The target was a DUF952 domain-containing protein from Endogonaceae.

Target sequence: MPEPVPSPAHLFKIILPSPQLLKSSPGTVFPPAPLDVASGYIHFSTAAQTPVTAERFFADSSEIWVLKVRYAGEVKDKTRWEGVVHKEDGNAGIEYFPHVYGDFRMKDVSDVAKLTKNAQNVWVFPDGWLE

Starting nanobody, numbered sequentially along the chain: QVKLQESGGGLVQPGGSLRLSCASSVPISSLLYMGWYRQAPGKQRELVAGINKRGGTYYADSVKGRFTISRDDAKNTVFLQMNSLTTEDTAVYYCNALGRPGKTFVEYWGQGTQVTVSS

Every structure here was computed, and every verdict on binding came from a prediction rather than a measurement.

The first design was G50L+N52D+Y58S, all in CDR2. The binder's G50 had grazed the target's V37, N52 had hydrogen-bonded to the V37 backbone and rested against A38, and Y58 had lain against P32 and V37. Once these edits were made, the predicted interaction was severely undermined, and the starting nanobody remained the incumbent. No reliable pose emerged. Losing the aromatic ring, adding a charge and crowding the glycine site were all plausible causes.

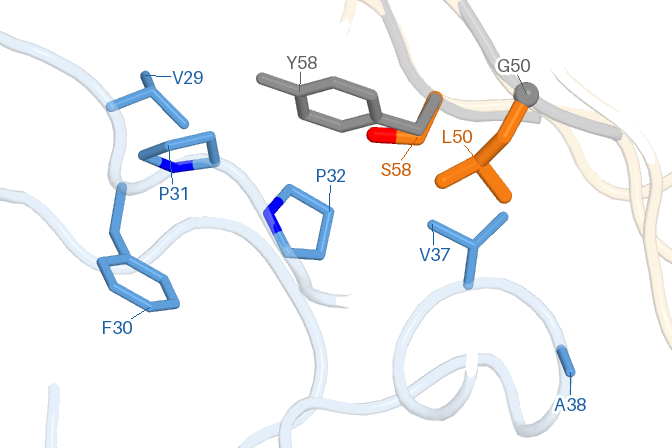
Y58S and G50L laid onto the earlier pose near the target's P32, V37 and A38, with old side chains gray, new ones orange and target residues blue. Dashes in these pictures mark polar contacts in a single prediction; the text goes by what most predictions agree on, which may be fewer bonds.

G50M+Y58M+E107M came next, replacing two neighbors of the target's V37 and a CDR3 glutamate that had brushed its P34. The edits appeared to compromise predicted binding badly and were dropped. The binder could not be placed with confidence. Methionine is hydrophobic but flexible, and may have been a poor substitute for a flat ring against proline.

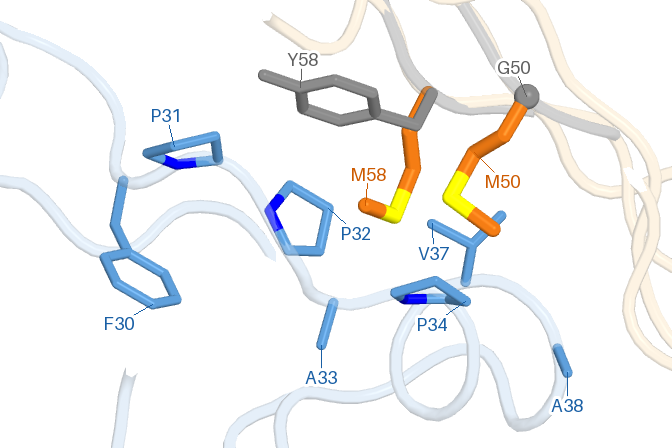
Y58M and G50M laid onto the earlier pose near the target's P32, P34 and V37.

Y33N+N52R+F105T touched all three CDRs. Y33 had covered the target's P34, V37 and A38, N52 had bonded to the V37 backbone, and F105 had leaned on L35. When modeled, the combination greatly impaired binding and was discarded. It gave no dependable pose, perhaps because small polar side chains could not cover the nonpolar surface that two rings had buried.

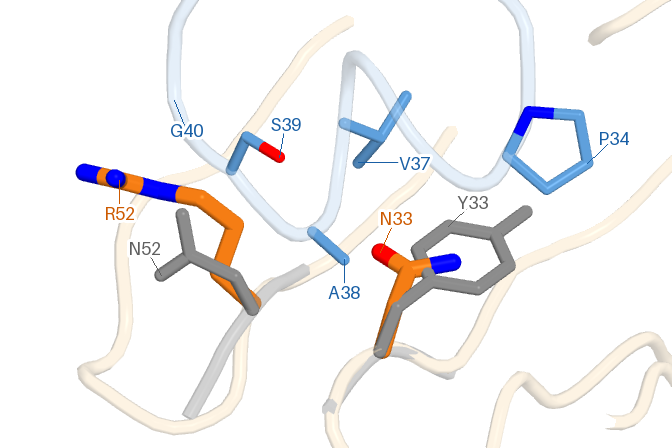
N52R and Y33N beside the target's P34, V37 and A38.

In L32W+Y33I+Y58I, the edits fell on a CDR1 leucine at the edge of the target's A38 and on the two tyrosines that shared its V37. With these in place, the computed interaction was much weaker, and the incumbent stood. No convincing complex formed. Isoleucine retained hydrophobic character, so shape may have mattered, although the bulky tryptophan could also have interfered.

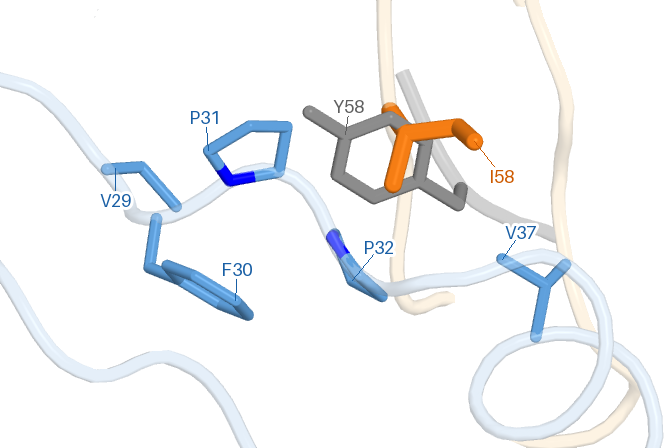
Y58I beside the target's P31, P32 and V37.

Y58I+L98I+F105I replaced the tyrosine on the target's P32 and V37, together with two CDR3 residues: L98, which had contacted P34 and L35, and F105, also on L35. The set was predicted to harm binding greatly and was not kept. The pose became uncertain. Isoleucine branches close to the backbone and probably could not reproduce the reach of the original side chains.

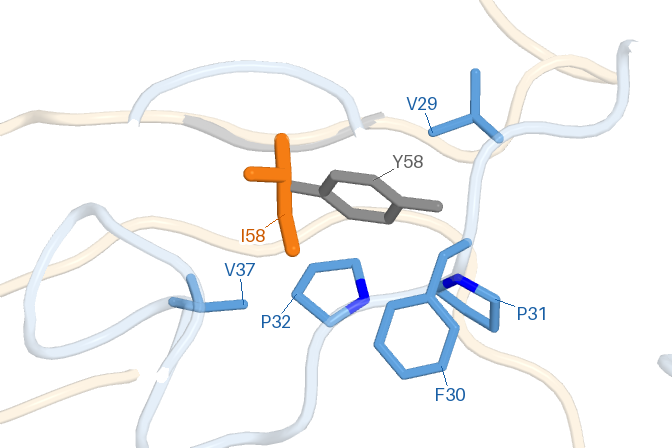
Y58I laid onto the earlier pose near the target's P32 and V37.

G55N+P101I altered one residue in CDR2 and one in CDR3, neither in lasting contact with the target. In the model, the pair enhanced binding, and this design became the incumbent. Neither new side chain made a steady contact, so the contacts at these sites did not explain the gain. Replacing glycine and proline may have changed the conformations the loops preferred.

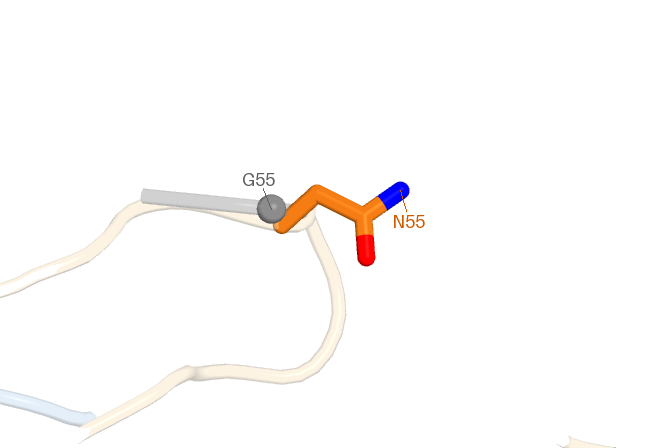
G55N, with no target residue close enough to be drawn.

L32Y+G50S+R54L was built on that design. The binder's L32 and G50 had only skimmed the target's A38 and V37, respectively, whereas R54 in CDR2 had hydrogen-bonded to the backbone of A38 and S39. After these edits, the predicted interaction deteriorated sharply, and the incumbent was retained. No trustworthy pose was found. A leucine side chain cannot donate hydrogen bonds, and even serine may have been too large at position 50.

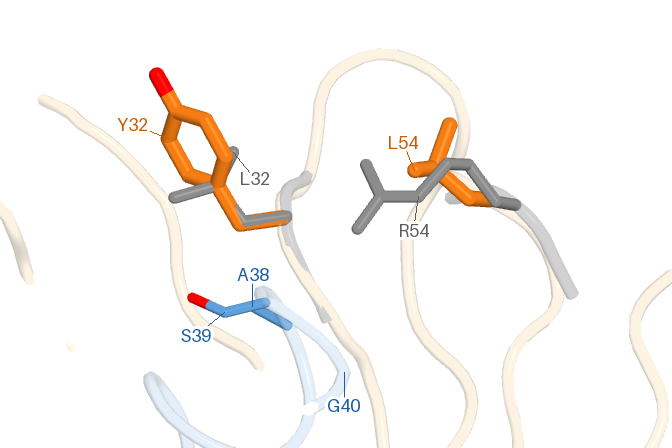
L32Y and R54L laid onto the earlier pose near the target's A38, S39 and G40.

Y58H+F105Y exchanged one ring for another at two sites. Y58 had rested on the target's P32 and V37, and F105 in this incumbent on both L35 and F57. The pair appeared to reduce modeled binding steeply and was set aside. The complex had no well-defined arrangement. Both edits put more polar rings against nonpolar partners, suggesting that aromaticity alone was not enough.

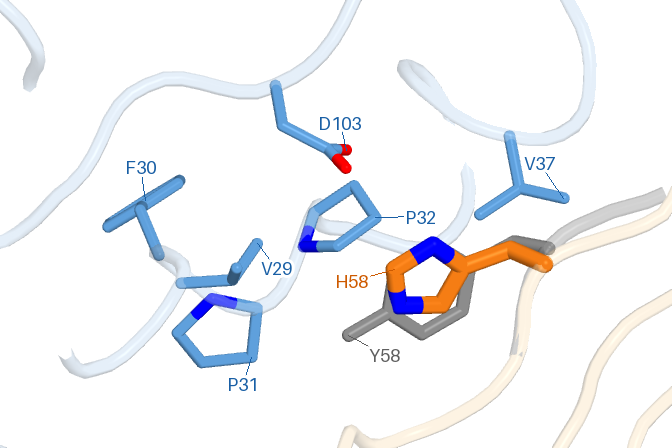
Y58H beside the target's P32, V37 and D103.

L32Y+Y33F+R100K changed the slight contact with the target's A38, the ring over its P34, V37 and A38, and a CDR3 arginine with no steady partner. Modeled together, the edits improved binding, and all three passed into the new incumbent. Y32 still only grazed A38, K100 remained unengaged, and F33 held P34 and V37 but no longer A38. Shedding a hydroxyl may have suited this nonpolar patch, though no edit could be credited alone. The result also made L32Y a less likely cause of the loss seen with L32Y+G50S+R54L.

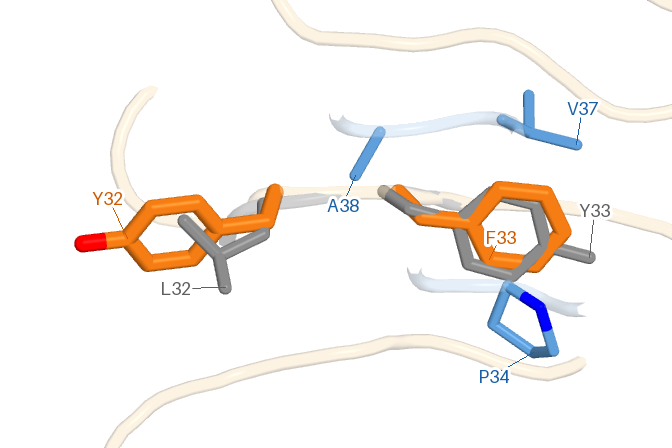
Y33F and L32Y beside the target's P34, V37 and A38.

N52A+R54M+Y58F returned to CDR2, where N52 had bonded to the target's V37 backbone, R54 now to that of S39, and Y58 had covered P32 and V37. Once the edits were made, the computed interaction was heavily undermined, leaving the incumbent unchanged. No credible pose remained. The loss of two hydrogen-bonding side chains offered a likely reason, so the design said little about phenylalanine at position 58.

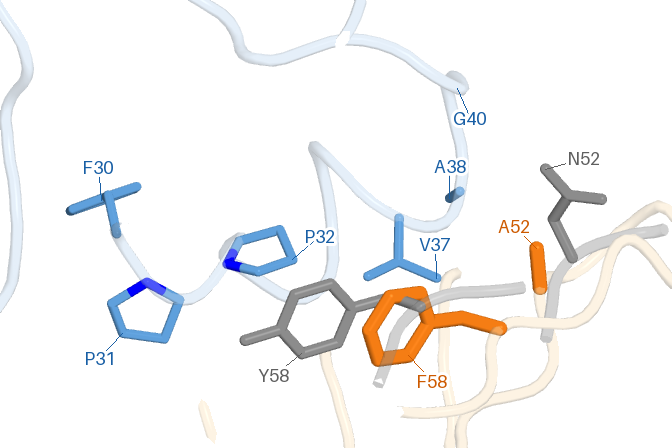
Y58F and N52A beside the target's P32, V37 and A38.

R54A+Y58I+L98I replaced the arginine bonded to the target's S39, the tyrosine on its P32 and V37, and the leucine on its P34 and L35. The edits appeared to cost much of the predicted binding and were not adopted. The binder moved to a different pose, with I58 against the target's K114 and L115, I98 against L22 and K114, and A54 just reaching D127. These contacts probably reflected the loss of the original fit more than a useful second site.

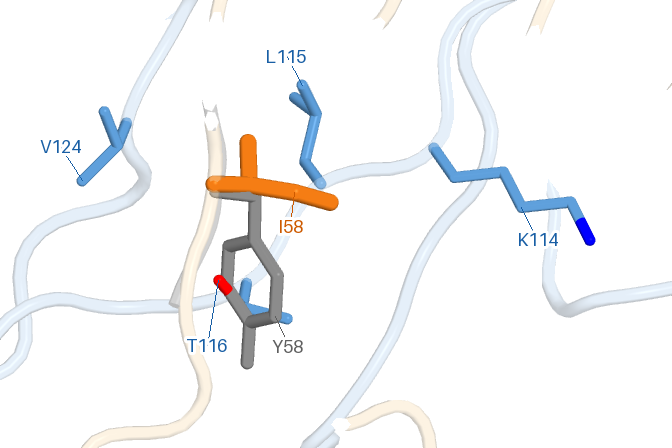
Y58I near the target's K114, L115 and V124, with the old binder laid onto the new pose.

F33W+N52R+F105L altered the ring on the target's P34 and V37, the asparagine at its V37 backbone, and the ring that in this incumbent contacted L35. In the calculation, binding was greatly impaired, and the incumbent stayed. The binder found no settled position. Tryptophan and arginine may have overfilled the space around V37, while leucine offered L35 less surface.

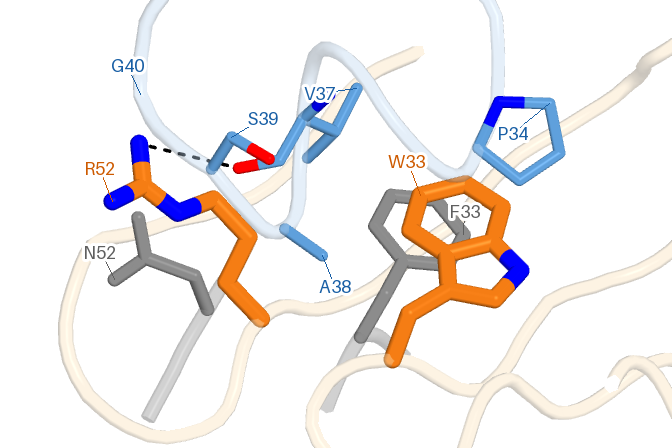
N52R and F33W beside the target's P34, V37 and A38.

S29T+Y32L+V106P restored the original leucine at the fringe of the target's A38 and changed a CDR1 and a CDR3 residue that had no persistent contacts. With these edits, the predicted interaction was strengthened, and the design became the incumbent. T29 and P106 made no steady contacts and L32 only brushed A38, but the binder's F105 regained its contact with the target's F57. Proline restricts the backbone and may have steadied the neighboring ring, although its effect was not isolated.

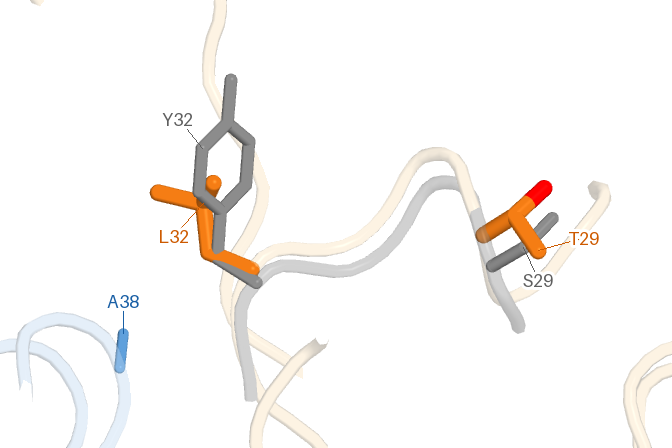
Y32L and S29T with the target's A38.

F33W+L98S+E107R changed three binder residues around the target's P34: F33 had also contacted V37, L98 had also contacted L35, and E107 had made only a glancing approach. The combination appeared to compromise computed binding severely and was dropped. No pose could be assigned with confidence. Serine probably left nonpolar surface uncovered, and the larger ring or reversed charge may have added to the loss.

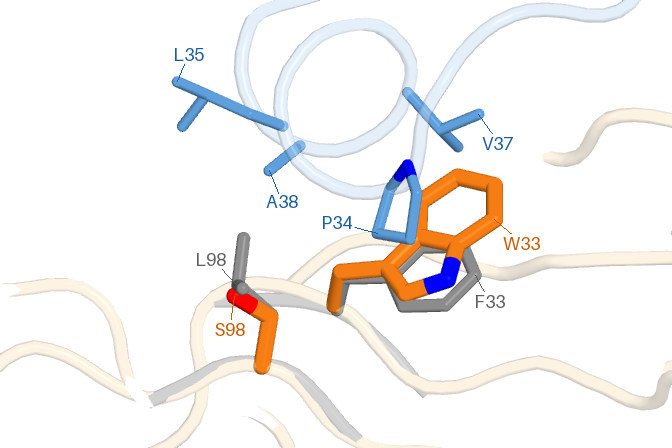
F33W and L98S laid onto the earlier pose near the target's P34, L35 and V37.

N52D+Y58H replaced the asparagine bonded to the target's V37 backbone and the tyrosine on its P32 and V37. As modeled, the pair greatly impaired binding, and the incumbent held. There was no reliable pose. Aspartate lacks the amide donor of asparagine, and histidine offers a smaller, more polar face, so either could have weakened the hold on V37.

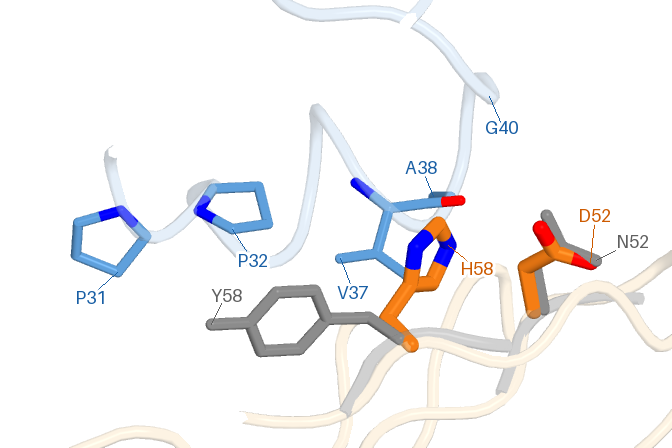
Y58H and N52D laid onto the earlier pose near the target's P32, V37 and A38.

The best design overall was the incumbent produced by S29T+Y32L+V106P, which differed from the start by S29T+Y33F+G55N+R100K+P101I+V106P. Its predicted binding was far better than that of the starting nanobody, and its modeled interface was moderately confident.

Final sequence: QVKLQESGGGLVQPGGSLRLSCASSVPITSLLFMGWYRQAPGKQRELVAGINKRNGTYYADSVKGRFTISRDDAKNTVFLQMNSLTTEDTAVYYCNALGKIGKTFPEYWGQGTQVTVSS

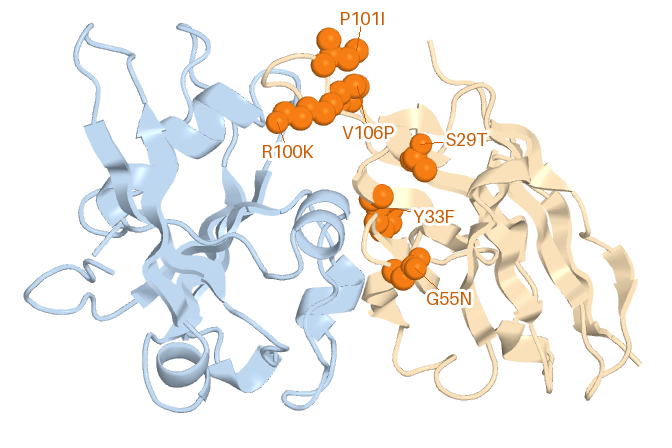
The whole final complex, with the target pale blue, the binder pale orange and the side chains that differ from the start as orange spheres.

The predictions favored a binder that covered the target's nonpolar stretch from P32 to A38 with closely fitting side chains: F33 on P34 and V37, Y58 on P32 and V37, L98 on P34 and L35, and F105 on L35 and F57. Beside these, they favored the hydrogen bonds from the binder's N52 and R54 to the backbone of the target's V37 and S39. The framework added a second patch, where Q44 lay against the target's S18, P19 and Q20 and bonded to the backbone of P17 and Q20, while K43 rested on Q20. Neither framework residue was varied.

Every design that replaced the binder's G50, N52, R54, Y58, L98 or F105 was predicted to be far worse, as was every one with asparagine, isoleucine or tryptophan at position 33. Since edits always came in groups, these were cautions rather than proof that each residue was essential. On balance, the predictions favored keeping glycine at 50, hydrogen-bond donors at 52 and 54, six-membered rings at 33, 58 and 105, and leucine at 98, while seeking gains in nearby loop positions that made little or no contact with the target.